We started from a helical minibinder of 65 residues, which sat with its second helix against the target, a colicin D domain-containing protein from Pseudomonadota.

The target sequence, possibly one domain of that protein, was: MPAGYREGNSVGAAFNERGGLPEGYRRVINTKTGNTEVLAADGKLYLETSNGLTPKAGGNLAGLVDAEKNIAGAKSNGFAEALTGVTQKQLDKKFKHASDFGVVTTKKNSETLAQYESAIKTHMASTSTIQQGTYGFVKDSKVFFNSATNNAVVLDATGNFVTGFKLSPGTQQFENFIKNGVLR

The starting binder was: SMEELRALMKEFRDGMRELRRAIRAAREAGDLEKLFQEKENAENFEDYMRSRYRALMKKMREENQ

The two are predicted to dock like this:
């Protein structure tokens, strides 16, 4: 893996309407920005936008591409290991979003909080989930987005659950997140 | 240090001011989705800033021991 980058989730759905990545392309995470970028087989970097792949200025990793072919591919457990903690207090505070994650109930109790926690864990383990950007109101946060559901889960710098909710396409929040990698 | 505390409190006040303006704007526009989004943002920002405040106060107490 090139310096400043780590393995992304190449199975996760693309932001654009055209679907998956071209053959030989893979997602990588820029460790400085937290953004997902697309690495081509020739070492060129692209930004994945709603209009497709846009070449990144000055982005060329050609010297390291062949070493990565042997480790490229779908993550079988998504980003499950990024989630290091979920507290009952935080689940309770954020339960208003539980229906976004398929927790079909209006009752808030220990059982439905456990269902919400399980749904958050399922989101993190999904092979369709990608890491994209930061949440603008928590420093060094990480955002894990699934374009099949439009759900996002926000973790703080140490991997603790902050919040999770469904993004609405067409909103300024969604467009800024896709374009600039900042959820706010 | 007192300099760090002042900077933290300024960041907190400025951020809450911006979020309150965004909440008011969403309410006046009748944009319920944006209103809920900005209320969520304010809650998360406040929790984060309070956590930073507690950490700084703990650090300052330990320096006085």
């Amino acid at each position: 893996m090139p310096a400043g980058y780590r393995e992304g989730n190449s199975v996760g759905a693309a932001f654009n309407e055209r679907g998956g990545l071209p053959e030989g392309y893979r997602r990588v995470i820029n460790t400085k920005t937290g953004n997902t970028e697309v690495l081509a087989a020739d070492g060129k970097l692209y930004l994945e936008t709603s209009n497709g792949l846009t070449p990144k200025a000055g982005g060329n990793l050609a010297g390291l591409v062949d070493a990565e072919k042997n480790i490229a591919g779908a993550k079988s457990n998504g980003f499950a290991e990024a989630l290091t903690g979920v507290t009952q207090k935080q689940l309770d505070k954020k339960f208003k979003h539980a229906s976004d994650f398929g927790v079909v109930t209006t009752k808030k109790n220990s059982e439905t909080l456990a269902q919400y926690e399980s749904a958050i864990k399922t989101h993190m383990a999904s092979t369709s989930t990608i890491q994209q950007g930061t949440y603008g109101f928590v420093k060094d946060s990480k955002v894990f987005f699934n374009s099949a559901t439009n759900n996002a889960v926000v973790l703080d710098a140490t991997g603790n659950f902050v919040t999770g909710f469904k993004l609405s396409p067409g909103t300024q929040q969604f467009e800024n997140f896709i374009k600039n990698g900042v959820l706010r | 240090s007192m300099e760090e505390l002042r900077a933290l409190m300024k960041e907190f006040r400025d951020g809450m001011r911006e979020l309150r303006r965004a909440i008011r704007a969403a309410r006046e526009a009748g944009d319920l989705e944006k209103l809920f989004q900005e209320k969520e943002n304010a809650e998360n920002f406040e929790d984060y800033m309070r956590s930073r405040y507690r950490a700084l106060m703990k650090k300052m107490r330990e320096e006085n021991q």

All structures and outcomes were computed rather than measured, with binding judged from the predicted interfaces.

Along helix 2, the binder's E40 and E43 formed salt bridges with target K94 and K96, and its D47 paired with target K93. Binder N41 and N44 hydrogen-bonded to target Y135, while F45, joined by L19 from helix 1, lay against target F137. At one end, binder E33 and Q37 met target T171 and Q173; at the other, binder Y48 rested on target V138 and K139. Each mutant was made from, and compared with, the best binder so far, the incumbent.

The first mutant, N41->H, left the modelled interface about as good as before. Histidine preserved the hydrogen bond to target Y135 and the packing against Y135 and F137. It leaned on target R184 instead of bonding to its backbone, and binder Q37 lost its contact with target Q173. Apparently either polar side chain suited this spot, and the starting design stayed.

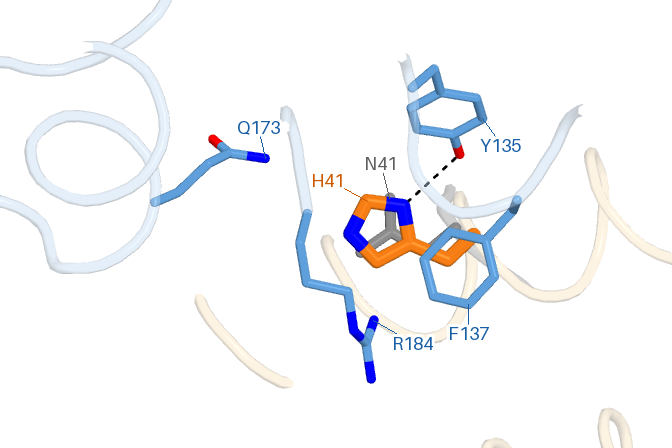
Binder N41->H is shown with the old side chain in gray, the new one in orange, and target Y135, F137, Q173 and R184 in blue. These views use one predicted model apiece and draw its polar contacts as dashes; the text follows the consensus of the predictions, so the two can differ.

Pairing L19->I with E40->S made the design far less likely to bind, by the model. L19 had touched target F137, and E40 had supplemented its salt bridges with hydrogen bonds to target H97 and T163. A short, neutral serine could hardly do all that, but the mutant could not be placed reliably, and neither substitution was tested separately.

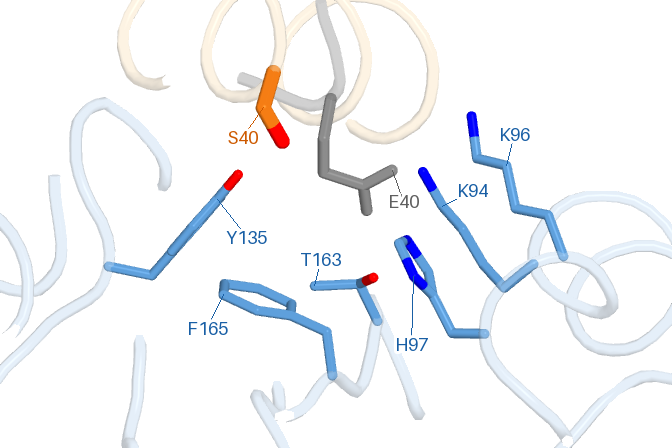
Binder E40->S is shown near target K94, K96, H97 and T163.

With N44->Q, the modelled interface deteriorated sharply. Asparagine had hydrogen-bonded to both target K94 and Y135, whereas the mutant found no dependable position. Glutamine offers the same amide one carbon farther out, which suggested that the site was sensitive to length.

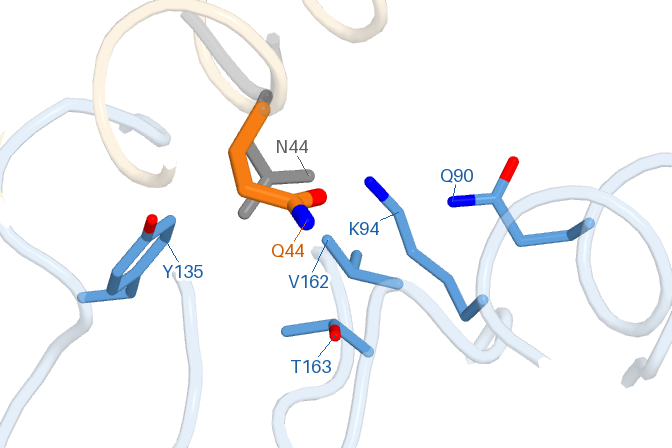
Binder N44->Q appears beside target K94, Y135 and V162.

The combination of E40->Y and D47->Y was computed to be highly unfavorable. These acids had paired with target K93, K94 and K96, and neutral tyrosines cannot form salt bridges. Lost charge pairing was a plausible cause, though there was no trustworthy complex to inspect and no way to divide the blame.

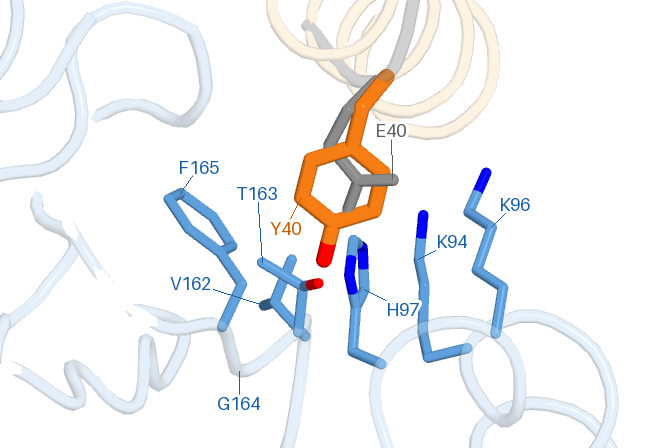
Binder E40->Y is overlaid on the earlier pose, near target K94, K96 and H97.

E33->I made no appreciable difference to predicted binding. Glutamate had rested against target T171, and isoleucine only grazed it. This peripheral contact seemed to contribute little, and the substitution was not kept.

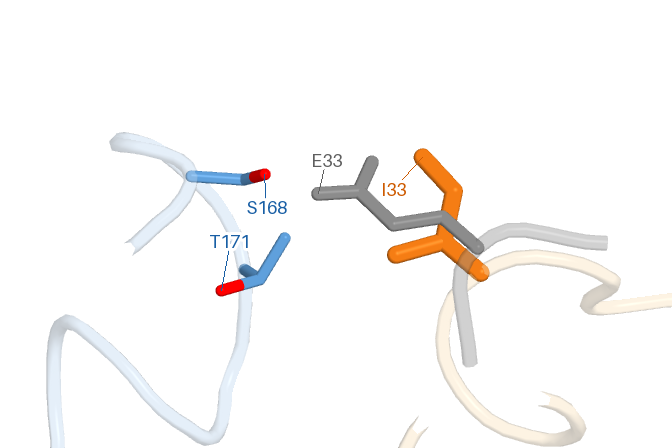
Binder E33->I is drawn with target S168 and T171.

Together, L19->Y and E43->D were predicted to destabilize the complex severely. No reliable arrangement emerged. Tyrosine may have crowded target F137 where leucine had fitted, or the shorter aspartate may have struggled to reach target K94 and K96; this mutant could not distinguish the two.

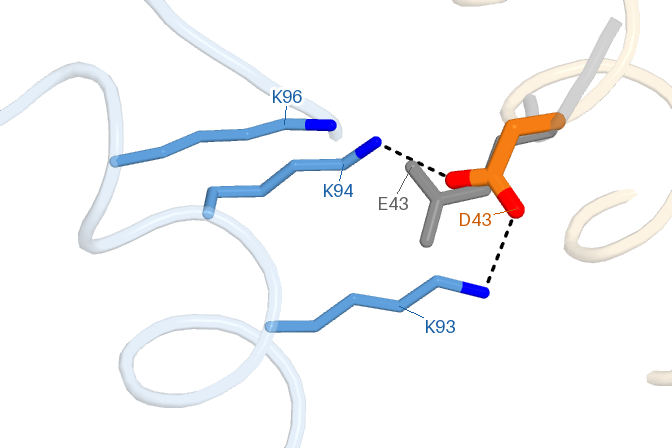
Binder E43->D appears with target K93, K94 and K96.

A mutant carrying E33->Y and Q37->E was about as likely to bind as the incumbent, by the model. Tyrosine gave up the contact with target T171, glutamate lay against target Q173 as glutamine had, and binder E43 picked up a contact with target K93. This end of helix 2 again looked tolerant, and the starting design remained the incumbent.

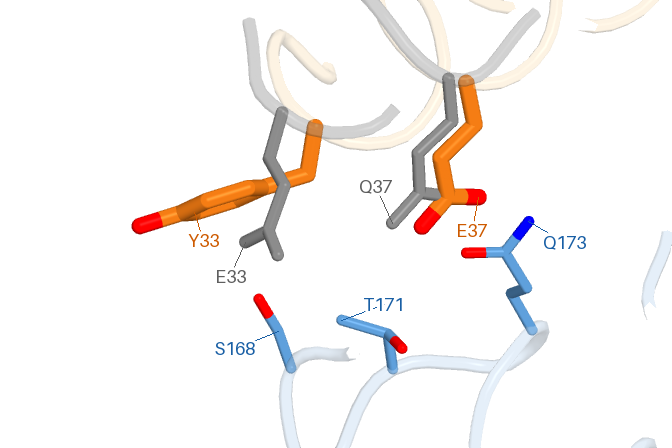
Binder E33->Y and Q37->E are shown with target S168, T171 and Q173.

When N41->H was combined with Y48->D, the modelled interface improved. Histidine behaved as before around target Y135, F137 and R184. At binder position 48, tyrosine had simply lain against target V138 and K139; aspartate still touched V138 and now hydrogen-bonded to the backbone of K139. Binder R52 also settled against that lysine, although Q37 lost its packing with target Q173 and E43 its salt bridge to target K96.

Since N41->H alone had been neutral, the gain probably came from Y48->D, perhaps with help from the histidine. A small carboxylate is well suited to accepting a hydrogen bond from an exposed loop backbone. Both substitutions were carried forward.

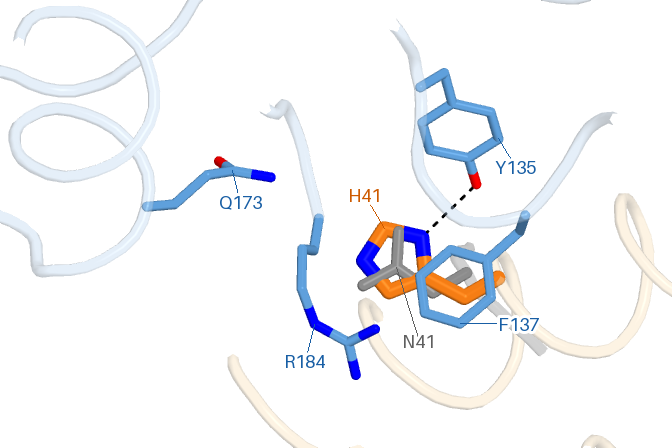
Binder N41->H is drawn among target Y135, F137, Q173 and R184.

On this new incumbent, E40->F was computed to be strongly unfavorable. Glutamate had bridged target K94 and K96 and hydrogen-bonded to H97. A phenyl ring can do neither, which probably explained why the mutant had no convincing placement.

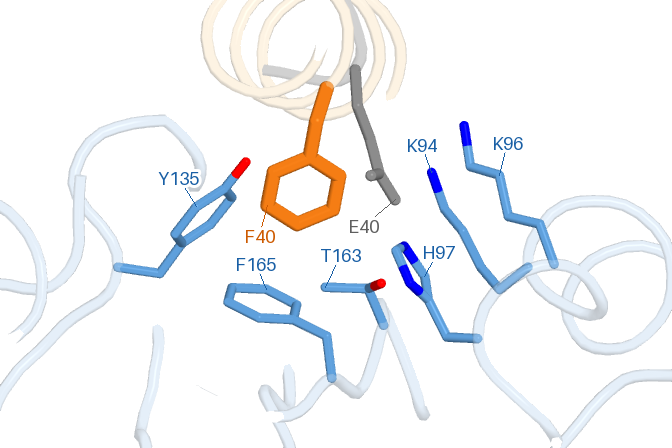
Binder E40->F is superimposed on the earlier pose, beside target K94, K96 and H97.

The modelled interface deteriorated drastically with Q37->M and E40->M. Q37 had only brushed target Q173 in the incumbent, so suspicion fell on the loss of E40's salt bridges, methionine being flexible but uncharged. That remained an inference, since the substitutions came together and the binder's position was uncertain.

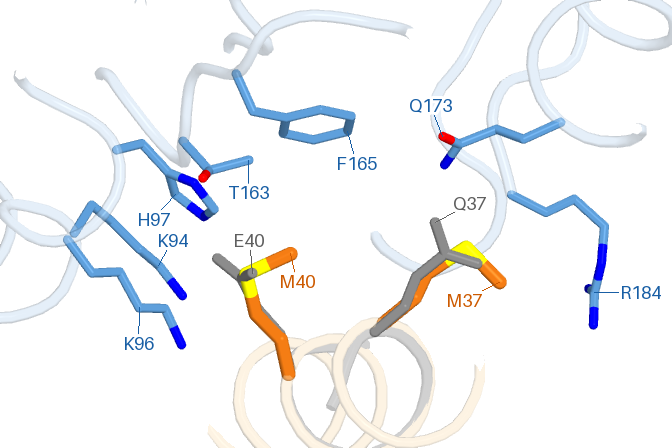
Binder Q37->M and E40->M are laid onto the earlier pose, with target K94, K96, H97 and Q173.

E40->Y by itself left the design much less likely to bind, by the model. No dependable complex emerged, and tyrosine's hydroxyl was apparently no replacement for a carboxylate among target K94, K96 and H97. Here the damage occurred even with binder D47 intact.

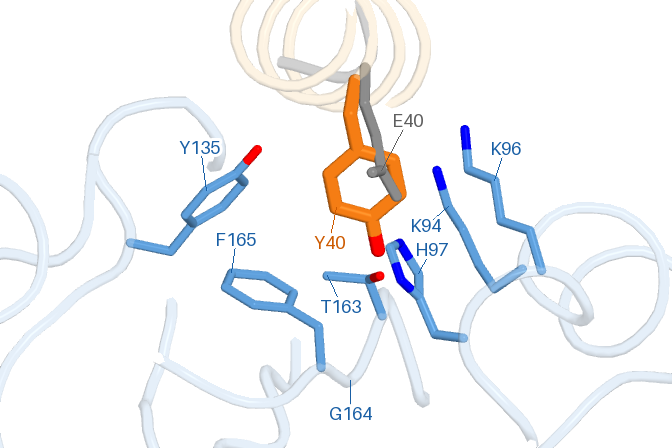
Binder E40->Y is placed on the earlier pose, alongside target K94, K96, H97 and Y135.

In helix 1, M9->K and G15->M were jointly predicted to stabilize the complex. Position 9 made no lasting contact with the target as either residue. Glycine 15 had made none either, but methionine reached target F137, adding to the nonpolar cover around that ring. Replacing glycine also tends to steady a helix. G15->M was therefore the likelier contributor, although no mutant isolated it, and both substitutions entered the incumbent.

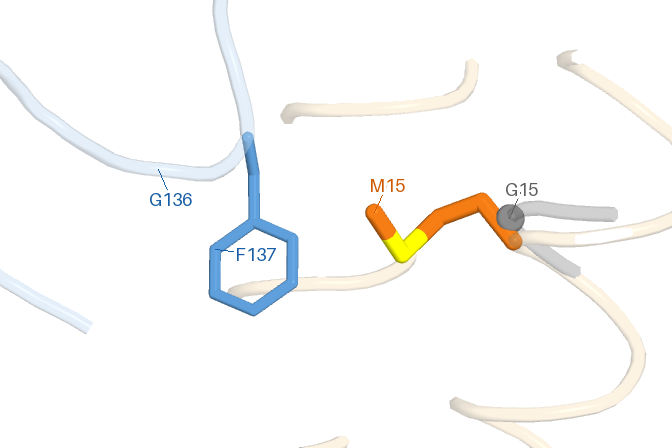
Binder G15->M is shown next to target G136 and F137.

E40->D with D48->V was predicted to destabilize the complex. Aspartate retained glutamate's contacts with target K94, K96 and H97. Valine still touched target V138 but lost the hydrogen bond to the K139 backbone. New packing, from binder F36 onto target K96 and H97 and from binder N44 onto target V162, did not compensate. The missing hydrogen bond was the visible loss, but the shorter acid at position 40 may also have cost something. Neither substitution was kept.

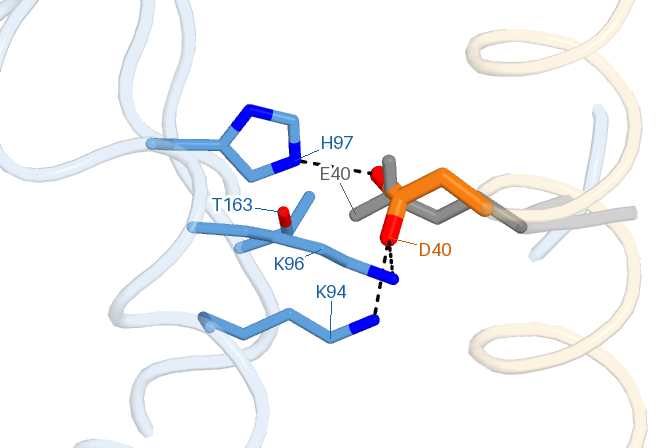
Binder E40->D appears among target K94, K96, H97 and T163.

N44->F was computed to be very unfavorable. Phenylalanine could not reproduce asparagine's hydrogen bonds to target K94 and Y135, and the binder could no longer be positioned with confidence. As with glutamine, the larger side chain may simply not have fitted.

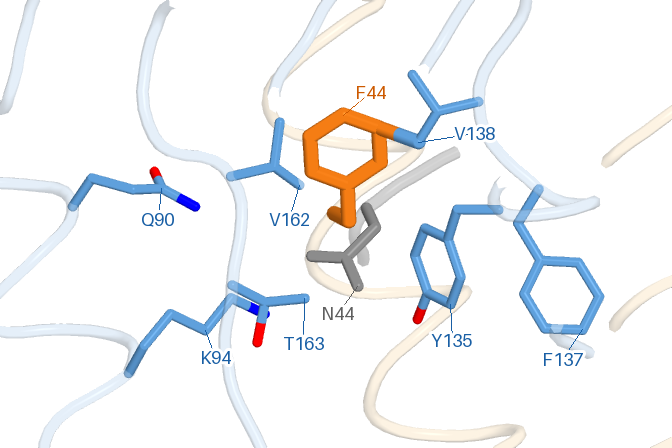
Binder N44->F is drawn with target K94, Y135, F137 and V162.

With N44->D, the modelled interface improved. Aspartate kept the hydrogen bond and packing with target Y135 and turned the hydrogen bond to target K94 into a salt bridge, although binder H41 lost its own hydrogen bond to Y135. Unlike glutamine and phenylalanine, aspartate matches asparagine in size, so it plausibly added charge attraction without disturbing the fit. The substitution was kept.

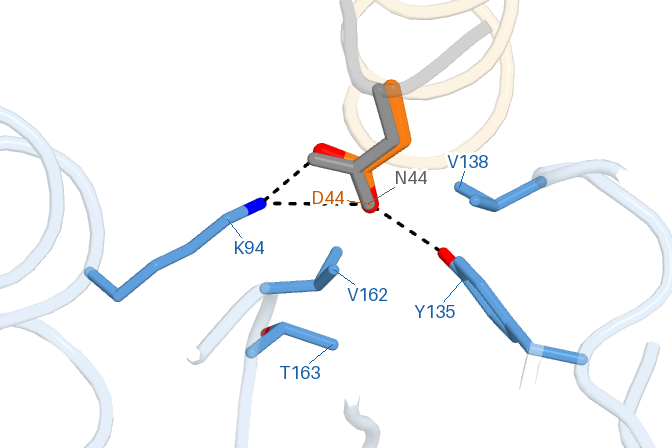
Binder N44->D is shown beside target K94, Y135 and V162.

That mutant was the best overall, carrying M9->K, G15->M, N41->H, N44->D and Y48->D. Its interface was predicted with confidence, and by the model it was far more likely to bind than the starting design.

Its sequence was: SMEELRALKKEFRDMMRELRRAIRAAREAGDLEKLFQEKEHAEDFEDDMRSRYRALMKKMREENQ

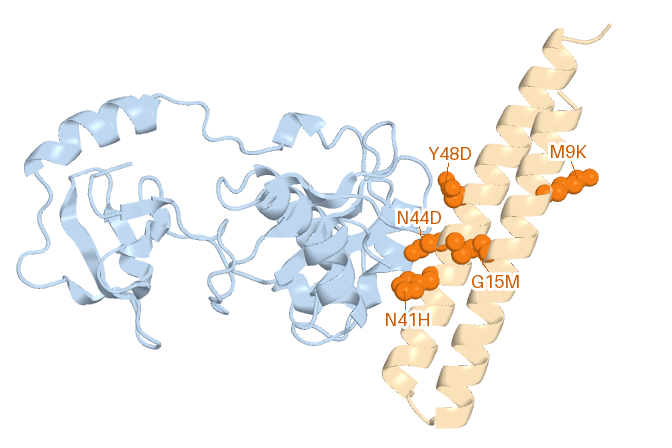
The whole final complex shows the target in pale blue, the binder in pale orange, and side chains that differ from the start as orange spheres.

So what did this target want from a binder? The predictions favored acids facing its lysines: glutamate at binder position 40 for target K94, K96 and H97, aspartate at 44 for target K94 and Y135, and aspartate at 47 for target K93, though position 47 was never varied alone. They also favored nonpolar cover for target F137, supplied by binder M15, L19 and F45, with histidine or asparagine alongside at 41. At binder position 48, they preferred a small hydrogen-bond acceptor for the backbone of target K139, with binder R52 resting on the same residue.

Binder positions 33 and 37 appeared more forgiving. The things to avoid, by the model, were an uncharged residue at 40 and a side chain larger than asparagine at 44. Replacing L19, shortening E40 or E43, and putting valine at 48 also called for caution, although each was seen only alongside another substitution.